The binder covered a mostly helical surface of a DinB family protein from Bacillaceae, where tryptophan, tyrosine and histidine side chains lay among polar and charged ones. The binder was a minibinder of 63 residues. Every structure and every verdict on binding here came from computation, not experiment.

Target sequence: MNKNFLNYHFWATNKVLDHLGTLPEGILSKEIPNVFPSILKTLEHLYAVESMWIQRIQGNNLSAFPEITFQNIPQAREAFSEVHSQYLAASNTEDNKLIYYQNTKGQMFCSQLWDIFIHIVNHGTYHRGNITSMLRQLGEKGISTDFIIYLRESHDKGI

Starting binder sequence: MRRVRLSDLTDEEVLQWTLAINYRGNHGPPSDPEGAEIIGNLAAWGQDELDAFFLRLARILRR

This is the structural model for those sequences.
């Protein structure tokens, strides 16, 4: 598996967290109309989904998403860093490894490990878009997480 | 009123929806009604259907 997609996702997540960490404290929890009621709730959902999928990859089936509450951005950064390290460790296995898991309704499924990684990356991109939309609703600046920016920064740091 | 289901989409439409997701994630809300409609449909889906969409996308991409 080319690990560039996972590393891009981690980089993009950290870019969002860096930006959110610069905002006034009340902005993250302010309720506004969107897929989730606040930026903080969106971030907690993103983490919960990534957590559930790494558990599935590791052979553990959870019947419900973990209920996660972040008190601040440093806590969220630590939580994402831990989960992302587990994804990196999992990426050292064959991309076509089959993962057997249950959805939230108990239905049994099977997916290749690579498919799950691509799912996590695109799910992350979807919710970064939701967070950017919420930032604009609140009068705050968004951030760019375009893949070409990631590639240029990776080149500057020696790939 | 009938909502769009994942089973209603062709593989080409899954790719089209993914482009809208990527544009919005990187640049902000779509500037056109078609992109906005795609994002609105995704927002109406539960997590299991959204998971299925992205897993289907992954299968398309590796071929």
């Amino acid at each position: 598996m080319n690990k560039n997609f996972l590393n891009y996702h981690f980089w993009a997540t950290n870019k969002v967290l860096d930006h959110l960490g610069t905002l006034p404290e009340g902005i993250l929890s302010k309720e506004i109309p969107n897929v989730f009621p606040s930026i903080l709730k969106t971030l907690e959902h993103l983490y919960a989904v990534e957590s559930m999928w790494i558990q599935r990859i590791q052979g553990n089936n959870l019947s419900a998403f973990p209920e996660i509450t972040f008190q601040n951005i440093p806590q969220a950064r630590e939580a994402f860093s831990e989960v992302h390290s587990q994804y990196l460790a999992a990426s050292n296995t064959e991309d076509n490894k089959l993962i057997y898991y249950q959805n939230t309704k108990g239905q049994m499924f099977c997916s290749q490990l690579w498919d799950i990684f691509i799912h996590i990356v695109n799910h992350g991109t979807y919710h970064r878009g939701n967070i950017t939309s919420m930032l604009r609703q609140l009068g705050e600046k968004g951030i760019s997480t375009d893949f070409i920016i990631y590639l240029r920064e990776s080149h500057d740091k020696g790939i | 009123m009938r909502r769009v289901r994942l089973s209603d989409l062709t593989d080409e439409e899954v790719l089209q929806w993914t482009l809208a997701i990527n544009y919005r994630g990187n640049h902000g809300p779509p500037s056109d009604p078609e992109g906005a409609e795609i994002i609105g449909n995704l927002a109406a889906w539960g997590q299991d259907e959204l998971d299925a969409f992205f897993l289907r996308l992954a299968r398309i991409l590796r071929r």

At the outset, the binder's third helix ran along the target from Trp114 to Tyr126. Its second helix also touched Tyr126, while its first helix and the following loop reached target residues including Asn130, Arg136 and Asp146. Each trial made one mutation in the parent sequence, meaning the best binder so far, and was judged against it.

The first trial, p.Leu50Ile in the third helix, came out far behind in the prediction. Leucine had rested against the target's His123 and Tyr126, whereas isoleucine reached only Tyr126, and the binder's Ala43 and Gln47 lost hydrogen bonds to this pair. Branching closer to the backbone may have disturbed the local fit.

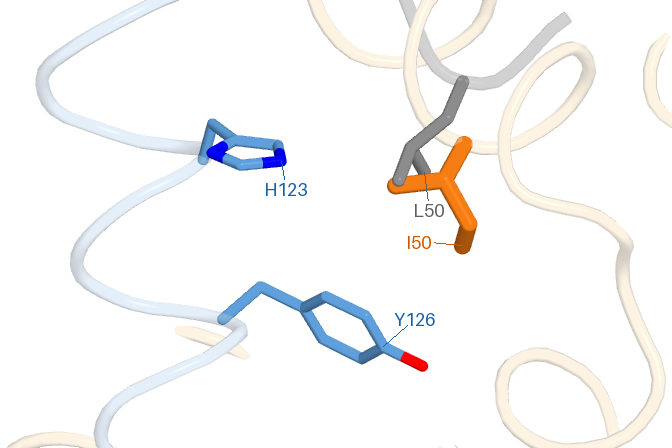
The p.Leu50Ile site, with the old side chain gray, the new one orange, and target residues His123 and Tyr126 blue. Dashes in these pictures mark polar contacts in a single prediction; a bond that most other predictions lack is treated as absent in the text.

The loop mutation p.Pro29Glu was predicted to be helpful and entered the parent sequence. Proline had lain against the target's Arg136, while glutamate only grazed Gly129, Ser133 and Arg136. The benefit may have been indirect, since the binder's Asn22 and Asn26 gained hydrogen bonds to the target's Asn122 and Arg128, respectively.

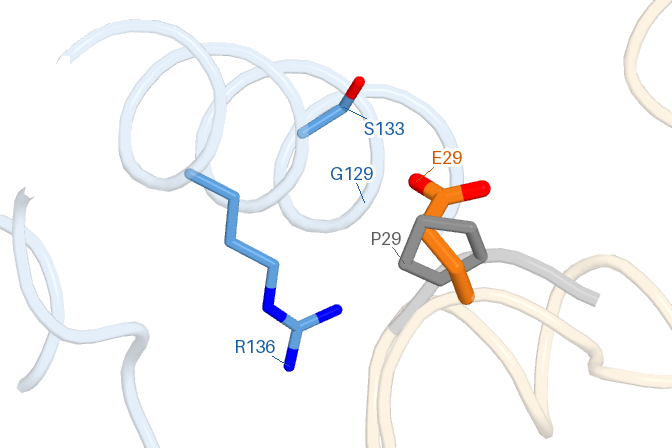
The p.Pro29Glu site beside target Gly129, Ser133 and Arg136.

With p.Leu50Phe, the design fell far behind in the prediction. Phenylalanine still met the target's Tyr126, but the backbone of binder Leu42 lost its hydrogen bond to that residue, and some first-helix contacts disappeared. The larger ring perhaps displaced its neighbours.

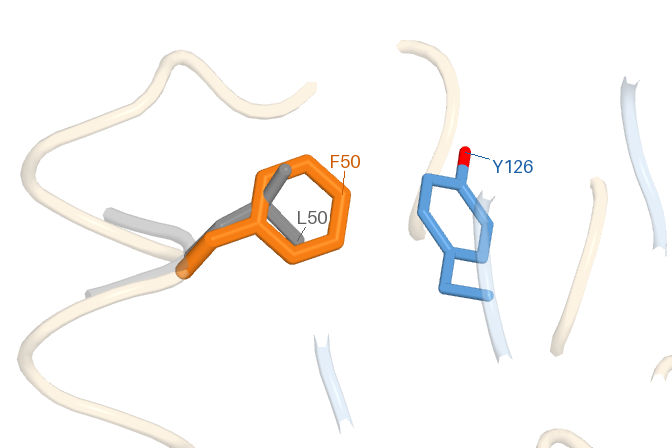
The p.Leu50Phe mutation with target Tyr126.

Back in the loop, p.Glu29Ser was predicted to be harmful. Serine formed a hydrogen bond to the target's Arg136, but the binder's Asn22, Asn26 and His27 lost bonds to Asn122, Arg128 and Asp146. The local gain apparently did not repay those losses.

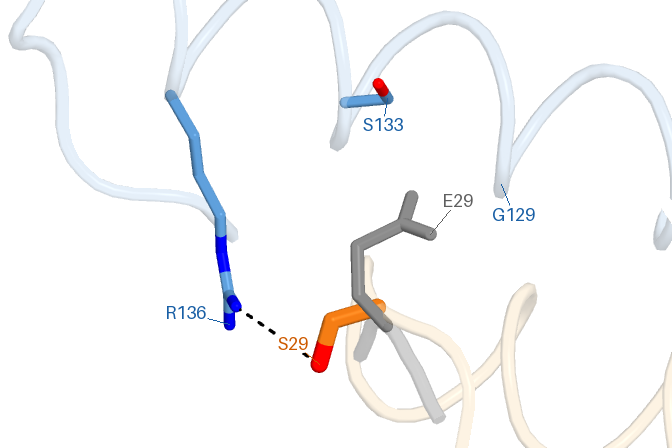
Target Gly129, Ser133 and Arg136 around p.Glu29Ser.

In the second helix, p.Leu42Phe was predicted to be harmless but no improvement, so leucine stayed. Either residue leaned on the target's Tyr126 and bonded to it through the backbone. Some first-helix contacts were lost, with little apparent cost.

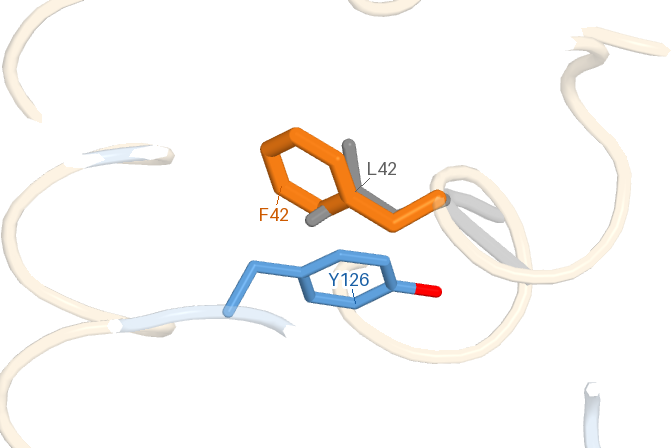
The p.Leu42Phe site next to target Tyr126.

The charge reversal p.Arg62Glu, near the end of the third helix, was predicted to be very harmful. Arginine had lain against the target's Gln112, Trp114 and Asp115 and formed a salt bridge with the aspartate. Glutamate instead brought a negative charge close to Asp115, probably turning attraction into repulsion.

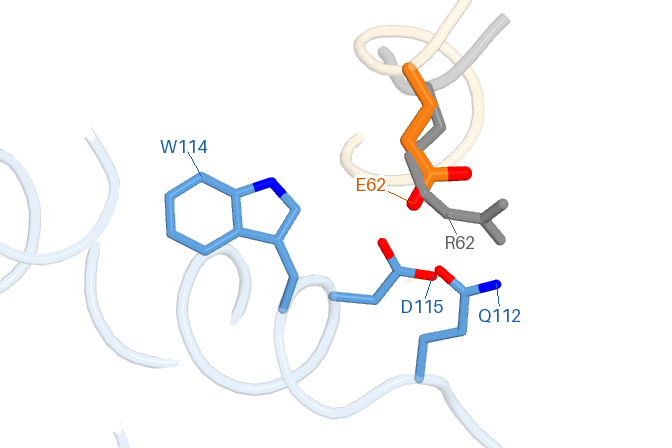
The p.Arg62Glu mutation with target Gln112, Trp114 and Asp115.

One helical turn earlier, p.Ala58Gln came out far behind in the prediction. Alanine had fitted against the target's Asp115 and Ile118, but with glutamine the binder could not be placed reliably. Crowding was a plausible cause, though no dependable contacts were available to confirm it.

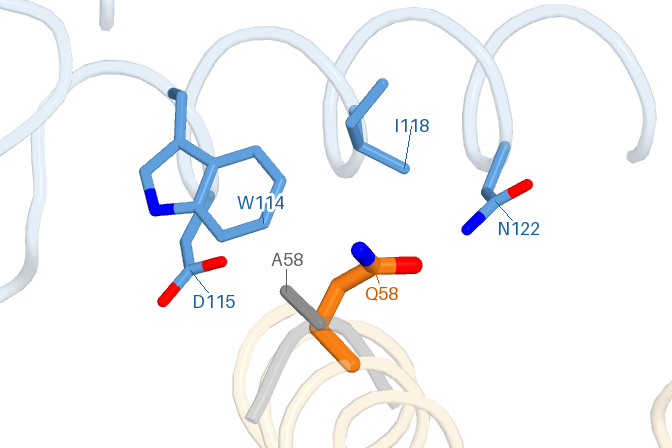
Target Trp114, Asp115, Ile118 and Asn122 around p.Ala58Gln.

Also in the third helix, p.Asp51Asn was predicted to be strongly harmful. Asparagine kept the hydrogen bond to the target's His119 and also settled against that residue, so the contacts did not explain the result. The lost negative charge may have mattered, perhaps because the target's Arg56 was nearby.

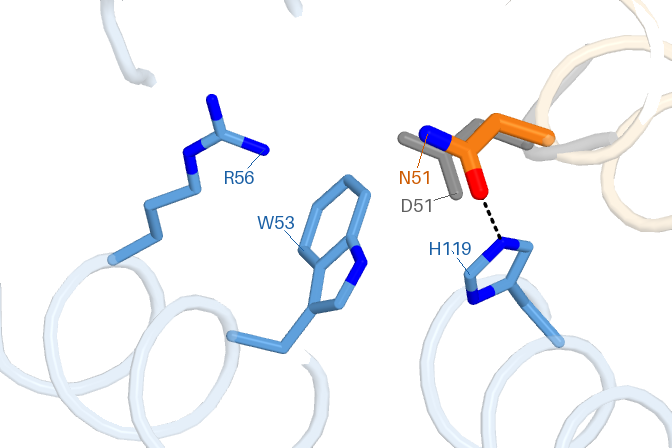
The p.Asp51Asn site with target Trp53, Arg56 and His119.

The first-helix mutation p.Arg24Ala came out behind in the prediction. Arginine had lain along the target's Gly129 and Asn130, hydrogen bonding to the glycine backbone and to the asparagine. Alanine scarcely reached Gly129, and a new salt bridge from binder Glu29 to target Arg136 seemingly failed to compensate.

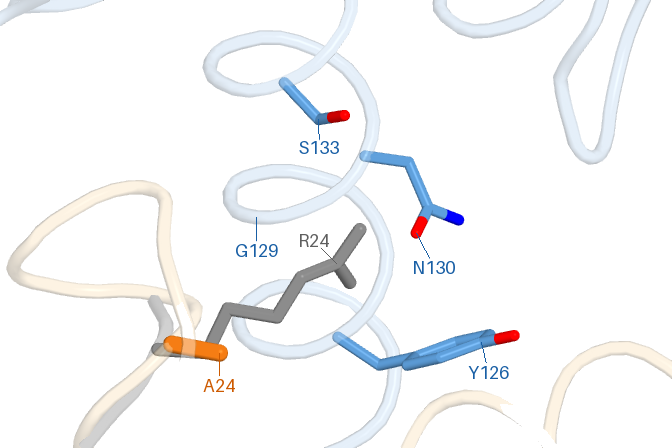
Target Tyr126, Gly129, Asn130 and Ser133 around p.Arg24Ala.

The next trial, p.Leu55Glu in the third helix, was predicted to be very harmful. Leucine had covered the target's Asp115 and His119, whereas the mutant gave no trustworthy arrangement of the complex. Partly burying a carboxylate beside an aspartate would probably be costly.

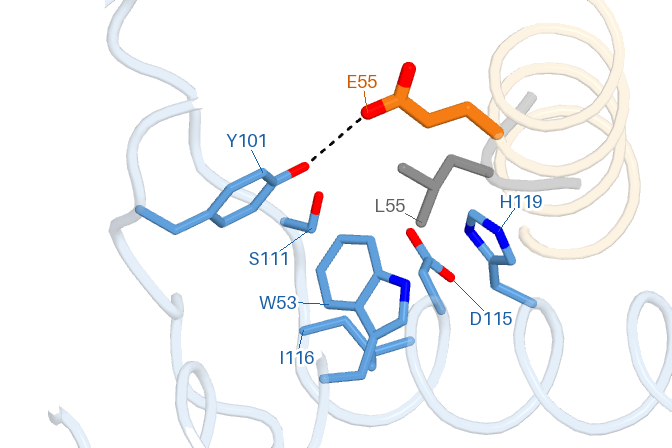
The p.Leu55Glu site with target residues including Trp53, Asp115, Ile116 and His119.

Enlarging the neighbouring residue through p.Phe54Trp put the design far behind in the prediction. Tryptophan kept phenylalanine's contacts with the target's His119, Asn122 and His123 and added Tyr126. However, the binder's Ile21, Asn22 and Gly25 lost contacts, suggesting that the extra bulk shifted the first helix.

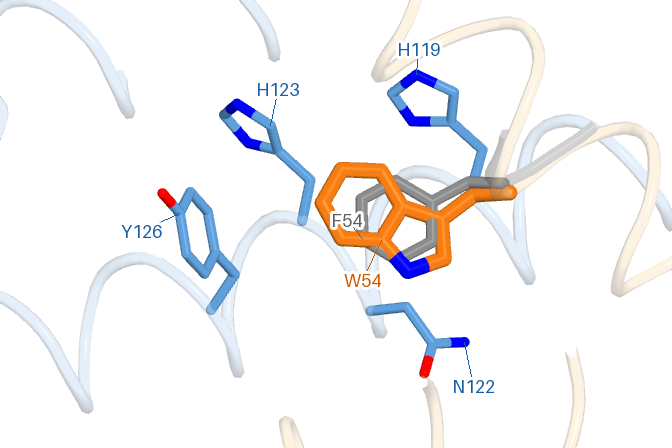
The p.Phe54Trp mutation beside target His119, Asn122, His123 and Tyr126.

The mutation p.Leu50Ser was predicted to be severely harmful. Serine gave up leucine's contact with the target's Tyr126 and found no lasting replacement, while the binder's Asn22, Gly25 and Asn26 lost hydrogen bonds. Together with the isoleucine and phenylalanine results, this suggested that both leucine's shape and its nonpolar bulk mattered.

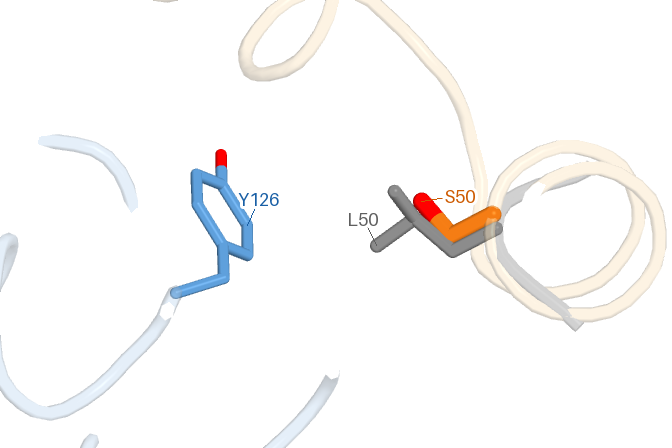
The p.Leu50Ser site and target Tyr126.

A design carrying p.Ala58Glu came out far behind in the prediction. Where alanine had nestled against the target's Asp115 and Ile118, glutamate left the binder's placement uncertain. Charge repulsion could have contributed, but the similar result with neutral glutamine pointed toward size.

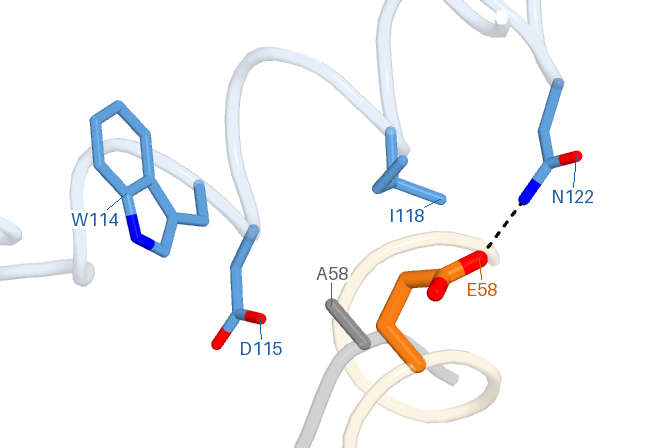
Target Trp114, Asp115, Ile118 and Asn122 around p.Ala58Glu.

At the same position, p.Ala58Ser was predicted to be very harmful. Serine retained alanine's contacts, touched the target's Trp114 and hydrogen bonded to Asp115, while binder Leu55 lost touch with target His119 and binder Asn26 with target Arg128. Even a small hydroxyl seemed unwelcome, so polarity as well as size may have counted here.

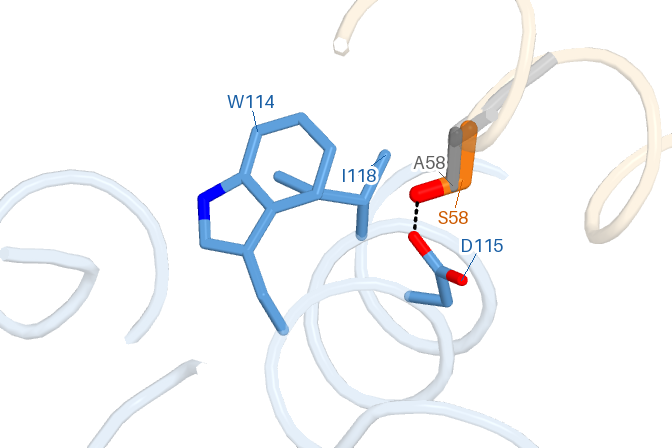
The p.Ala58Ser mutation with target Trp114, Asp115 and Ile118.

Early in the third helix, p.Asp48Lys came out behind in the prediction. Neither residue touched the target consistently, so direct contacts offered no explanation. The binder's Arg24, Gly25 and Asn26 lost hydrogen bonds, hinting at an indirect effect of the charge reversal.

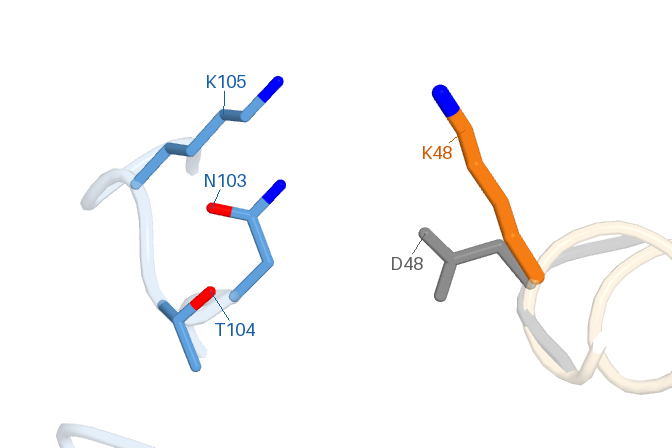
The p.Asp48Lys site with target Asn103, Thr104 and Lys105.

In the first helix, p.Arg24Tyr came out ahead in the prediction and joined Glu29 in the parent sequence. Tyrosine lost arginine's bond to the backbone of target Gly129, but still lay against Gly129 and Asn130, bonded to Asn130, and now reached Tyr126. Binder Asn26 gained a hydrogen bond to target Asp146, although others nearby disappeared. The added aromatic packing plausibly outweighed the losses.

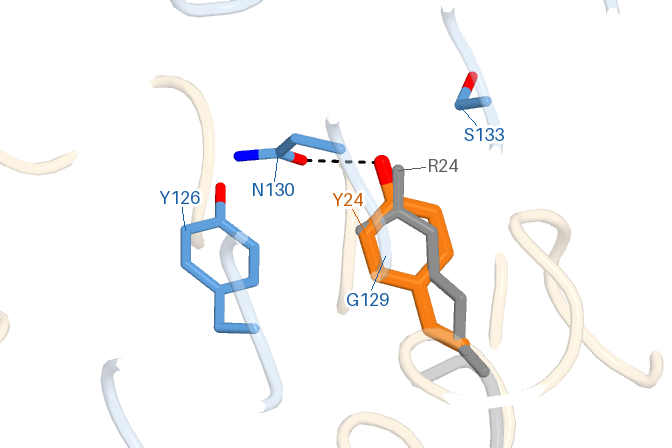
Target Tyr126, Gly129, Asn130 and Ser133 around p.Arg24Tyr.

Exchanging that ring through p.Tyr24His left the design about level in the prediction, and tyrosine was retained. Histidine preserved the contacts with the target's Tyr126, Gly129 and Asn130 and added hydrogen bonds to the target backbone. Either polar aromatic ring appeared to suit the site.

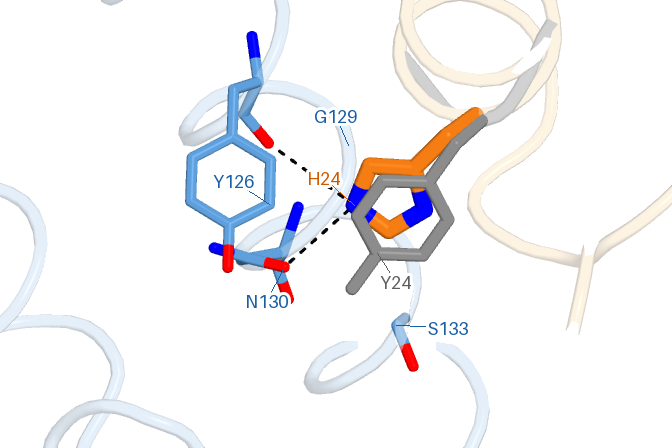
The p.Tyr24His mutation beside target Tyr126, Gly129, Asn130 and Ser133.

The best design overall carried p.Pro29Glu and p.Arg24Tyr. It came out far ahead of the starting binder in the prediction, with a confidently modelled interface.

Final binder sequence: MRRVRLSDLTDEEVLQWTLAINYYGNHGEPSDPEGAEIIGNLAAWGQDELDAFFLRLARILRR

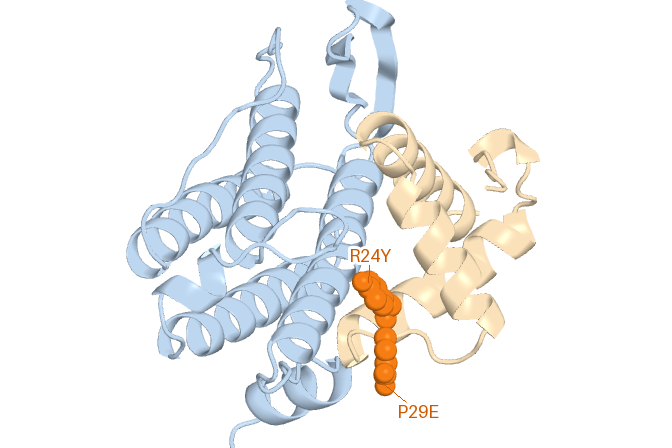
The whole final complex, with the target pale blue, the binder pale orange, and the side chains from p.Arg24Tyr and p.Pro29Glu as orange spheres.

On this target, the predictions favored a binder whose third helix carried much of the interface. That meant phenylalanine at 54 against target His119, Asn122 and His123, leucine at 55 over Asp115 and His119, and a small, nonpolar alanine at 58 beside Ile118. It also meant aspartate at 51 bonded to target His119 and arginine at 62 paired with Asp115. Leucine was preferred at 50, although it was not among the final design's direct contacts. The binder's Gln47 and Leu61 also met the target but were never varied.

Elsewhere on the binder, the predictions favored a ring at 24 able to touch target Tyr126 and hydrogen bond to Asn130, and glutamate over proline or serine at 29, while accepting leucine or phenylalanine at 42. They argued against reshaping Leu50, enlarging Phe54, placing glutamate at 55 or polar groups at 58, neutralizing Asp51, and reversing the charge at 48 or 62, even when the mutation added a contact.